# Mutating an antibody Fv against a bacterial YdhG-like protein

## The starting design

The starting design is an antibody Fv, a pair of heavy and light variable domains, modelled against the strands and loops of a bacterial YdhG-like domain-containing protein. All structures and binding effects described here are computed predictions, and none has been measured.

Target sequence: MNQDLQEYINTYGADIQNLFTELRKLIFQSVSTEIDKELWAKLPSFYVGKNFIRIIPFKDHINIEASAIMEHKKELDNFKLTPRGMLQLYAHQAIPYNVLQTILKKTLAG

Starting design: VH: QVQLKESGPGLVAPSQSLSITCTVSGFSLTSYSVNWIRQPPGKGLEWLGMIHSDGSTNYNSALKSRLSITKDNSKSQVFLKMNSLQTDDTARYYCARSLGAGSLSSIFQYWGQGTLVTVSA VL: DIQMTQTTSSLSASLGDRVTISCRASHDIDEYLNWYQQKPDGTLKLLIYYASVLESGVPSRFSGSGSGTDYSLTISNLEQEDVATYFCQQSETDELTFGGGTKLEIK

Backbone model:
């Protein structure tokens, strides 16, 4: 893990750190190609070329930015989407691994 | 090293069209969005629209029918066109480079100096 | 559309003071709140994004806080160079909106 990214995530509570760690693992498991970088503008941002996943942590939730989220909206009906189409995932919620992995794969493939 | 510079007509008559060029350096238009913002004299800031790295656009809904934002990636230029000018379109017009792509396209990291456009009969 | 309100249009303070500038959104903006500084010559600069993340090169005496609809920018140990107008801006939606600005002067 990038050192600046680790320092940034360490400023959050343990439940958000754990959620972030699980999401990061899923992102890396979702591609066969190398992740080019994992930080942009001090924010967790995982790139394959110009394609990216952005993880925005908050006090009690994480917002996930991925271009393929909206085409899987129906499969995410138990979750809140932000006005800009980001997936909101609270620390107490189960991660929707199957649909999220599909979203991450599609997003990073372009 | 990142620079943006607006170049516009200065004075325009009502009902005419405005064309402003934002010339950029120190970054690629294929990696960042560029936003247009205006400020009438003595007033606050109003977002006009943006062009994303992929060439897609978003516009202020109140002005959308009069606005067109285009770019030429190879010339490092972004173009703002606004039709049907009125006197209340008098403002300083700025272009701004985004912090990044996607959600970061809406955060204005580097700004040009702005160019004053006066709409007067 | 989300309206952004800065109820204080101007503020006077002394060198070395701690000042707080407020910004309120009409709807929850989930910390998608950015702060800009406009110097008297019209030059604009990003200070803070996502409510509390400090832009590179911005002095640490600037800080941002808030959540939901209520946000603030704090300047500790006020310096002469901090004379400017400060704007908040929301980026929660695709319709980007600014607060009306707060002009800060040294008395």
């Amino acid at each position: 893990m990038n050192q600046d990214l680790q320092e940034y995530i360490n400023t959050y509570g343990a439940d958000i750190q754990n959620l972030f760690t699980e999401l990061r693992k899923l992102i890396f498991q979702s591609v066969s190609t190398e992740i080019d970088k994992e930080l942009w503008a001090k924010l967790p941002s995982f790139y394959v070329g110009k394609n990216f996943i952005r993880i925005i942590p908050f006090k009690d939730h994480i917002n996930i930015e991925a271009s393929a989220i909206m085409e899987h909206k129906k499969e995410l009906d138990n979750f809140k989407l932000t006005p800009r189409g980001m997936l909101q995932l609270y620390a107490h919620q189960a991660i929707p691994y199957n649909v999220l992995q599909t979203i991450l794969k599609k997003t990073l493939a372009g | 090293q990142v620079q943006l510079k607006e170049s516009g007509p200065g004075l325009v008559a009502p009902s005419q069209s405005l064309s402003i060029t934002c010339t950029v350096s120190g970054f690629s238009l294929t990696s960042y969005s560029v936003n247009w913002i205006r400020q009438p004299p003595g007033k606050g800031l109003e977002w006009l629209g943006m062009i994303h790295s992929d060439g897609s656009t978003n516009y202020n809904s109140a002005l959308k029918s009069r606005l067109s934002i285009t770019k030429d990636n190879s010339k490092s230029q972004v173009f703002l066109k606004m039709n049907s000018l009125q006197t209340d379109d008098t403002a300083r017009y700025y272009c701004a480079r985004s912090l990044g792509a996607g959600s970061l396209s809406s955060i204005f990291q580097y700004w040009g100096q702005g160019t004053l456009v006066t709409v007067s009969a | 559309d989300i309206q952004m309100t800065q109820t204080t249009s101007s503020l006077s303070a002394s060198l070395g003071d701690r000042v707080t500038i407020s910004c309120r959104a009409s709807h929850d903006i989930d910390e998608y709140l950015n702060w800009y500084q406009q110097k008297p010559d019209g030059t604009l600069k990003l200070l803070i994004y996502y409510a509390s993340v400090l832009e590179s090169g911005v002095p640490s005496r600037f800080s941002g806080s808030g959540s939901g609809t209520d946000y603030s920018l704090t300047i500790s140990n006020l310096e002469q160079e901090d004379v400017a107008t400060y704007f908040c801006q929301q980026s929660e939606t695709d319709e980007l909106t600014f607060g009306g600005g707060t002009k800060l002067e040294i008395k």

Binder residues carry H: for the heavy chain or L: for the light chain, and target residues have no prefix. Numbering runs sequentially along each chain and follows no antibody scheme.

The third heavy-chain binding loop, CDR-H3, lies across a patch of aromatic and charged side chains. The backbones of H:Leu99, H:Ala101 and H:Ser103 hydrogen-bond to Trp40, Arg54 and Glu65, respectively. On the light chain, CDR-L1 covers Phe58 and Met86, CDR-L2 meets Lys42, Leu43 and Ile56, and CDR-L3 rests against Pro83 and Arg84. Each new design is built from the running best and compared with it, beginning with this one.

## H:Ser103Pro

With H:Ser103Pro in CDR-H3, the design is predicted to bind far more weakly than the start. Serine hydrogen-bonds to Glu65 through both its backbone and its side chain. Proline has neither an amide hydrogen nor a hydroxyl to offer a carboxylate, which probably explains the loss, although the mutant cannot be placed reliably on the target.

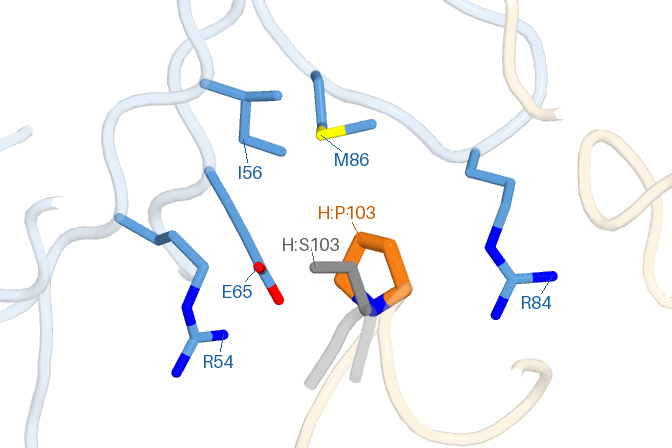
H:Ser103Pro near Arg54, Glu65 and Arg84, with the old side chain in gray, the new one in orange and target residues in blue. Here and below, any dashes link polar atoms that lie close in one sampled model; the description keeps to bonds found in a majority of the models.

## L:Glu31His and L:Thr93Val

Combining L:Glu31His and L:Thr93Val leaves predicted binding about the same, so neither is kept. In CDR-L1, histidine lies against Phe58 as glutamate does. In CDR-L3, valine resembles threonine in shape and preserves both the contact with Pro83 and the hydrogen bond to Arg84, which comes from the backbone and needs no hydroxyl.

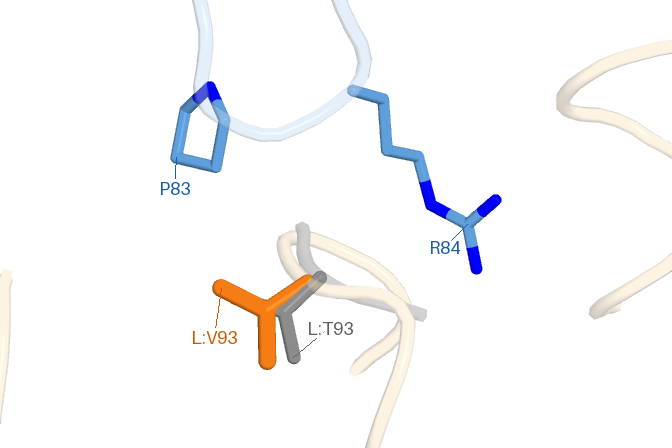
L:Thr93Val beside Pro83 and Arg84.

## H:Ser106Phe and L:Asp94Tyr

The design carrying H:Ser106Phe and L:Asp94Tyr is predicted to bind more weakly. Arg84 loses a hydrogen bond from the CDR-H3 serine and a salt bridge from the CDR-L3 aspartate. In exchange, phenylalanine leans on it, tyrosine grazes it and the L:Ser91 backbone bonds to it. Removing the arginine's charged partner is a plausible cost, but the two mutations are not tested separately.

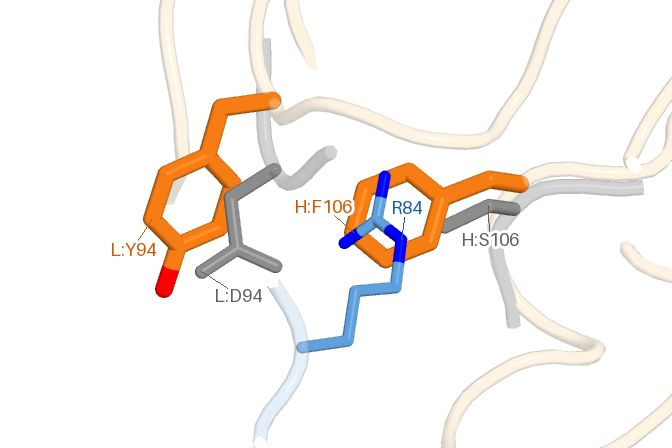
H:Ser106Phe and L:Asp94Tyr around Arg84.

## H:Gly102Asp and L:Ser91Pro

Together, H:Gly102Asp and L:Ser91Pro give a design predicted to bind far more weakly. The CDR-H3 glycine only brushes Phe52, Glu65 and Arg84, and the CDR-L3 serine just reaches Arg84. No dependable model of the new complex emerges. Aspartate may be repelled by Glu65, proline may distort its loop, or both.

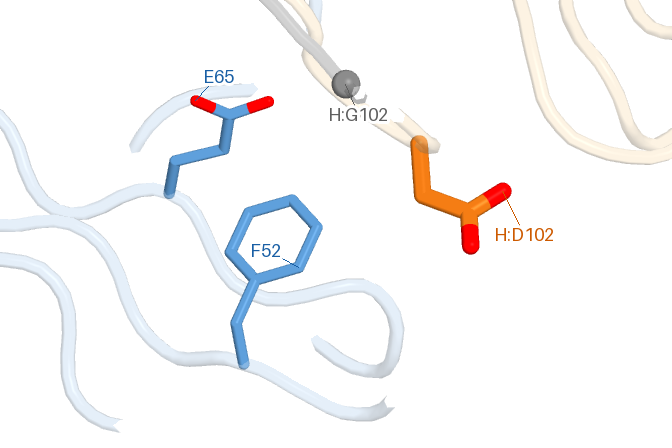
H:Gly102Asp next to Phe52 and Glu65.

## H:Leu99Arg

Predicted binding weakens with H:Leu99Arg. Arginine still touches Ala41, but this CDR-H3 position loses its backbone hydrogen bond to Trp40, and the framework residue L:Tyr49 stops packing against Ala41. The long, charged side chain seems to shift a junction that suits compact, nonpolar leucine. Even a backbone bond can depend on the attached side chain.

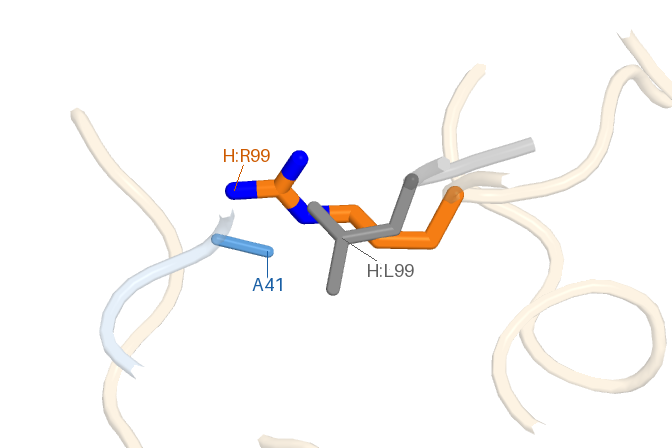
H:Leu99Arg beside Ala41.

## H:Gly100Glu

One residue along, H:Gly100Glu is predicted to make the Fv bind far more weakly. Glycine makes only glancing contact with Trp40, and the mutant's placement is uncertain, so contacts alone do not explain the drop. The loop may need glycine's small size or its unusual backbone freedom.

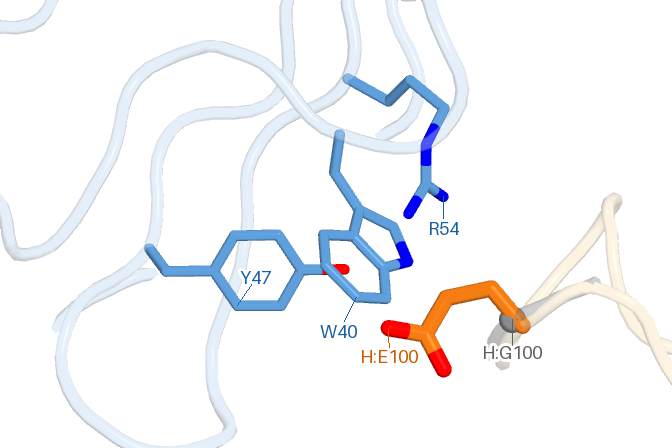
H:Gly100Glu among Trp40, Tyr47 and Arg54.

## H:Ala101Pro

With H:Ala101Pro, the design is predicted to bind more tightly and becomes the running best. Proline retains alanine's contact with Phe52 and its backbone hydrogen bond to Arg54, while also reaching Trp40. Elsewhere, the H:Thr30 backbone gains a bond to Lys50. Proline's ring suits aromatic neighbours and may steady CDR-H3, and its carbonyl can still accept a hydrogen bond from arginine.

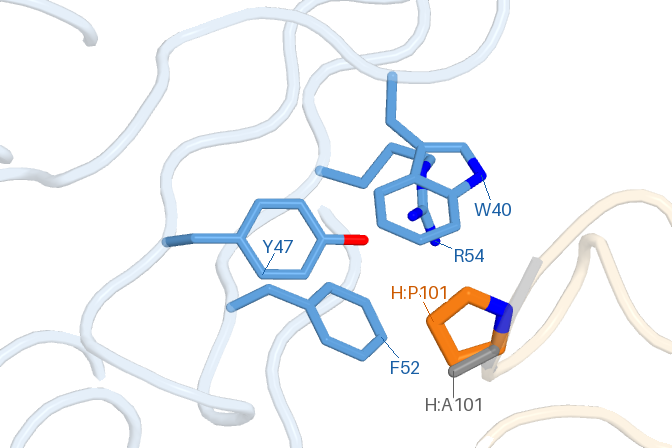
H:Ala101Pro with Trp40, Tyr47, Phe52 and Arg54.

## H:Gly102Ser and H:Ser105Gly

Adding H:Gly102Ser and H:Ser105Gly to CDR-H3 yields a design predicted to bind more weakly than the new running best. H:Ser102 meets Phe52 and hydrogen-bonds to Glu65, while H:Gly105 gives up a faint touch on Arg84. Other contacts shift both ways, and the losses include the backbone bonds from H:Pro101 to Arg54 and from H:Thr30 to Lys50. The new contacts may come at the price of a less well seated loop.

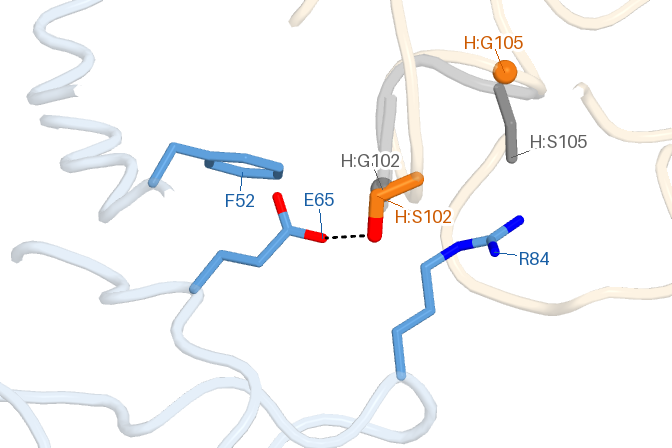
H:Gly102Ser and H:Ser105Gly near Phe52, Glu65 and Arg84.

## L:Glu92Asp

The L:Glu92Asp design is predicted to bind more tightly, and the mutation joins H:Ala101Pro in the running best. The shorter CDR-L3 side chain keeps its charge and its contact with Pro83. Arg84 gains a backbone hydrogen bond from L:Ser91 and loses the one from L:Thr93, while L:Tyr32 leaves Phe58. The loop may settle more comfortably, but these exchanges do not clearly explain the gain.

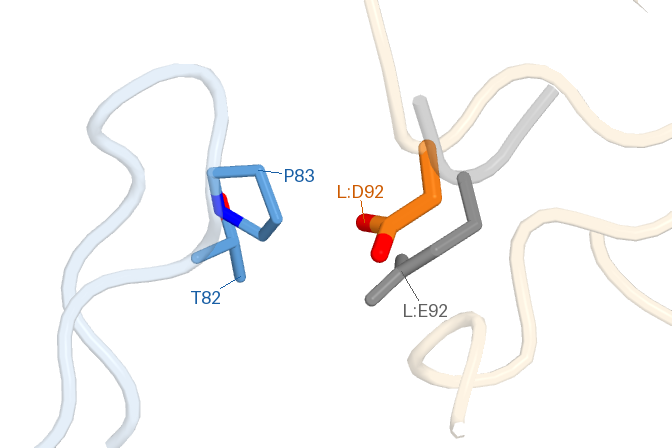
L:Glu92Asp beside Thr82 and Pro83.

## L:Glu55Pro

In CDR-L2, L:Glu55Pro weakens predicted binding. Both residues scarcely reach Lys42, and the only other change is that L:Tyr32 returns to Phe58, so the contacts offer no clear cause. Losing a negative charge near lysine or constraining the backbone could contribute.

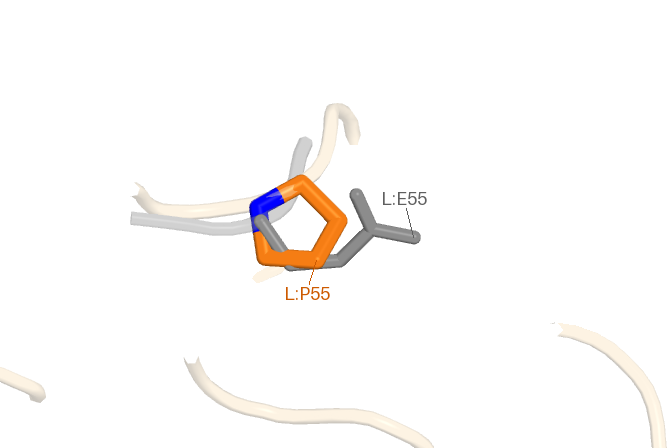
L:Glu55Pro, with no target residue close enough to be drawn.

## H:Leu99Arg and H:Ser106Gln

When H:Leu99Arg is paired with H:Ser106Gln, the Fv is predicted to bind far more weakly. The original CDR-H3 residues hydrogen-bond to Trp40 and Arg84, respectively, and the mutant has no trustworthy bound arrangement. Arginine is already unfavorable alone. Glutamine may add to the damage, though the running best has also changed since that comparison.

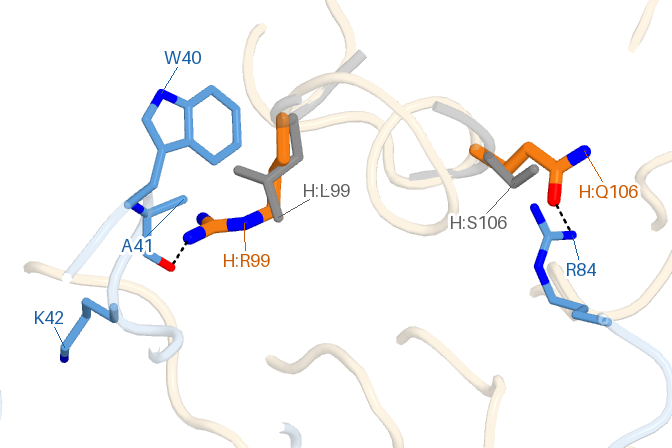
H:Leu99Arg and H:Ser106Gln with Trp40, Ala41, Lys42 and Arg84.

## H:Ser103Glu and H:Leu104Lys

A design with H:Ser103Glu and H:Leu104Lys is predicted to bind far more weakly. Its position on the target is uncertain, but the old CDR-H3 contacts suggest a reason. Serine bonds to Glu65 and leucine lies against Arg54, so the mutations would put an acid beside an acid and a base beside a base.

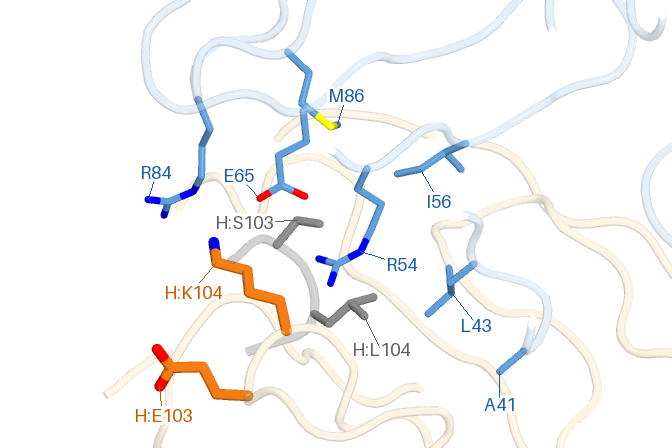
H:Ser103Glu and H:Leu104Lys amid target residues including Leu43, Arg54, Glu65 and Arg84.

## L:Asp28Asn

With L:Asp28Asn in CDR-L1, the design is predicted to bind more weakly. In the running best, aspartate forms a salt bridge with Lys80. Asparagine holds no lasting target contact, although L:Tyr32 regains Phe58. Because the two side chains are nearly the same size, the result points to the value of the negative charge.

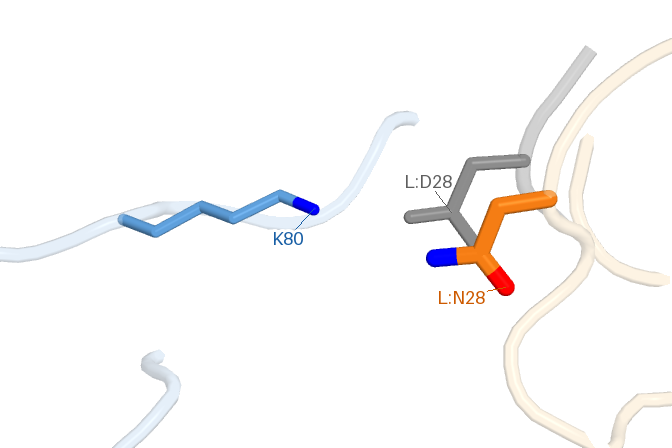
L:Asp28Asn near Lys80.

## L:Ser56Asp

Predicted binding is essentially unchanged by L:Ser56Asp, which is not carried forward. Serine hardly reaches Lys42 from CDR-L2, whereas aspartate forms a salt bridge with it. Meanwhile, H:Pro101 loses a contact with Tyr47 that it has in the running best. That loss, or the cost of stripping water from the charges, may cancel the benefit.

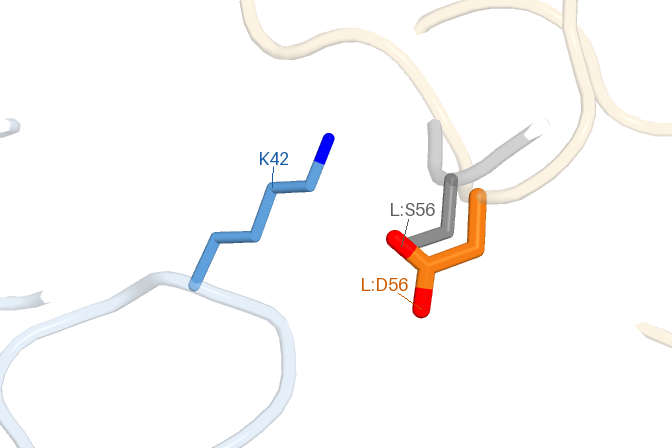
L:Ser56Asp beside Lys42.

## H:Pro101Leu

The H:Pro101Leu design is predicted to bind more weakly. Leucine keeps the Phe52 contact and the backbone bond to Arg54, but loses proline's packing with Trp40 and Tyr47. This aromatic cluster appears to reward a compact ring more than extra hydrophobic bulk.

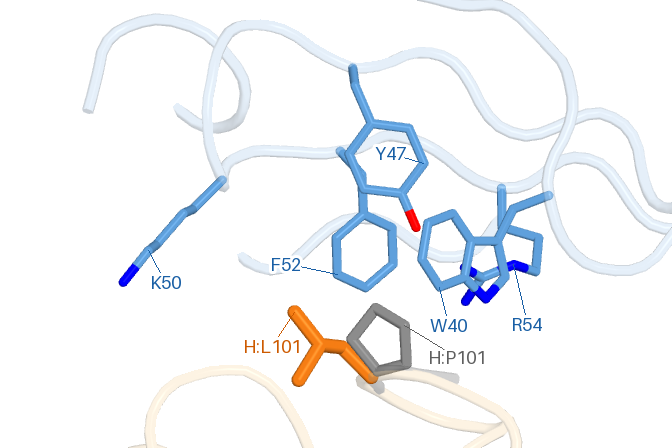
H:Pro101Leu with Trp40, Tyr47, Lys50, Phe52 and Arg54.

## H:Ser106Tyr and L:Tyr32Asp

Combining H:Ser106Tyr and L:Tyr32Asp gives a design predicted to bind more tightly, and both enter the running best. In CDR-H3, tyrosine replaces serine's hydrogen bond to Arg84 with packing, a natural fit for an aromatic ring and a flat cationic group. In CDR-L1, aspartate gives up contacts with Ile56, Met86 and Asn63 and only skims Arg84, whose charge it complements. L:Tyr50 gains Phe58, and L:Thr93 recovers its backbone bond to Arg84. Neither mutation can be credited alone.

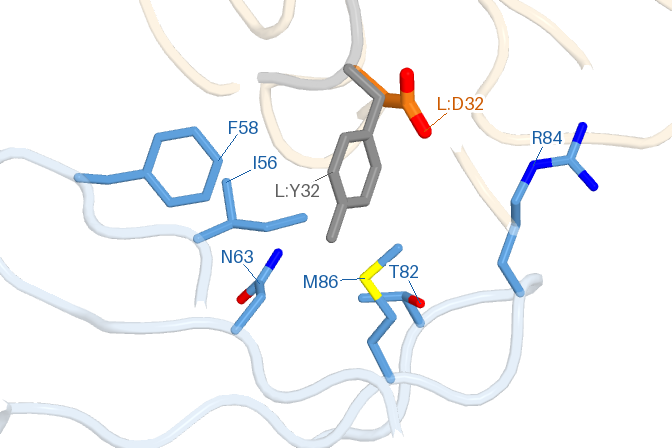
L:Tyr32Asp among Ile56, Phe58, Asn63, Arg84 and Met86.

## H:Leu99Asp and H:Gly100Ala

With H:Leu99Asp and H:Gly100Ala, the Fv is predicted to bind far more weakly. Aspartate touches Trp40 but lacks leucine's backbone bond to it and the contact with Ala41, while alanine finds no stable partner. H:Pro101 also loses Trp40, and L:Tyr49 loses its packing with Ala41. Added charge, lost glycine flexibility or both seem to unsettle this end of CDR-H3.

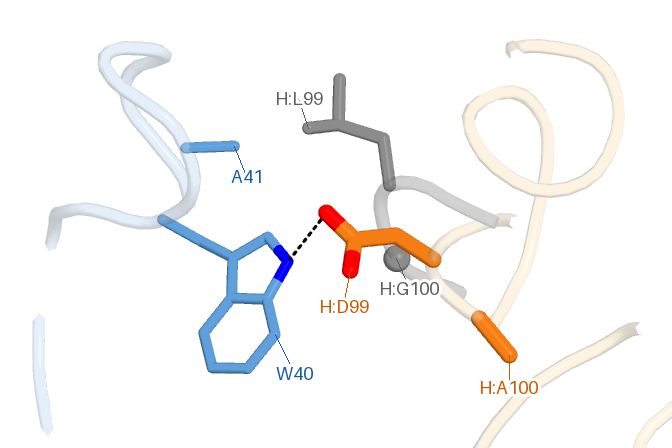
H:Leu99Asp and H:Gly100Ala near Trp40 and Ala41.

## H:Gly102Leu

The single mutation H:Gly102Leu weakens predicted binding. Leucine presses against Phe52 and Glu65, which glycine only brushes, but H:Pro101 loses its backbone bond to Arg54 and H:Leu104 loses contact with Trp40. The same bond disappears in the design containing H:Ser102, suggesting that a side chain here displaces the loop.

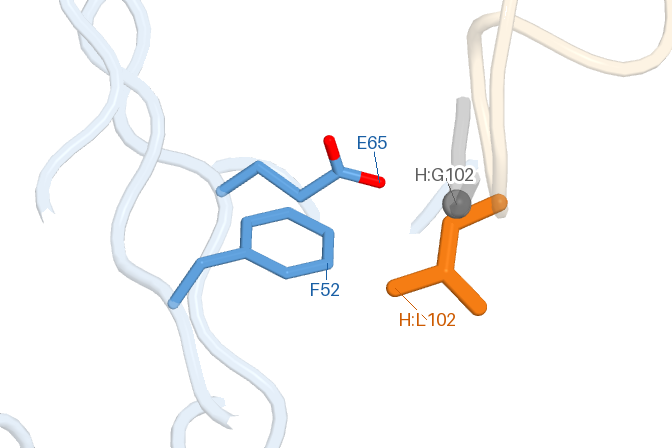
H:Gly102Leu beside Phe52 and Glu65.

## The final design

The best design overall carries H:Ala101Pro, H:Ser106Tyr, L:Tyr32Asp and L:Glu92Asp. It is predicted to bind far more tightly than the start, and its interface is modelled with confidence.

Final design: VH: QVQLKESGPGLVAPSQSLSITCTVSGFSLTSYSVNWIRQPPGKGLEWLGMIHSDGSTNYNSALKSRLSITKDNSKSQVFLKMNSLQTDDTARYYCARSLGPGSLSYIFQYWGQGTLVTVSA VL: DIQMTQTTSSLSASLGDRVTISCRASHDIDEDLNWYQQKPDGTLKLLIYYASVLESGVPSRFSGSGSGTDYSLTISNLEQEDVATYFCQQSDTDELTFGGGTKLEIK

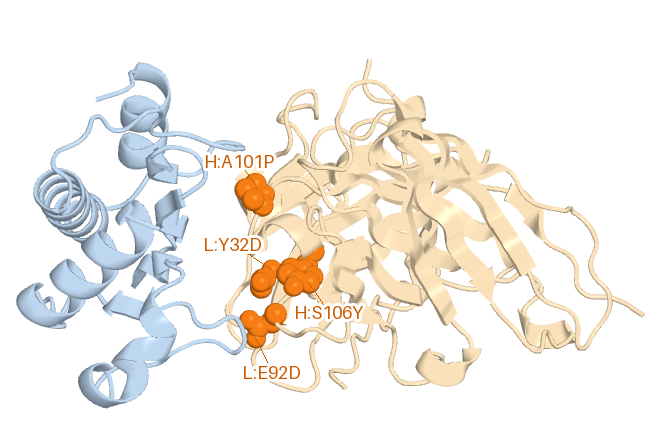
The whole final complex, with the target in pale blue, the binder in pale orange and side chains that differ from the start as orange spheres.

## What this target wants from a binder

The predictions favor a CDR-H3 whose backbone stays bonded to Trp40, Arg54 and Glu65. That means nonpolar leucine at H:99, compact proline at H:101 against the aromatic cluster, and serine at H:103 to donate hydrogen bonds. Glycines at H:100 and H:102 and leucine at H:104 are best left in place. Every design that puts a charge into this stretch is predicted to bind more weakly.

Around Pro83 and Arg84, the predictions favor short acidic side chains at L:92 and L:94, along with tyrosine at H:106 paired with aspartate at L:32. They also favor an acid at L:28 facing Lys80, whereas an added salt bridge to Lys42 brings no clear gain. The aromatic L:Tyr49 and L:Tyr50, never varied here, cover the nonpolar surface of Ala41, Leu43, Ile56 and Phe58.

The changes to avoid, on these predictions, are placing like charges together, using proline where the backbone donates a hydrogen bond, and adding bulk that wins a local contact at the expense of a neighbour's backbone bond.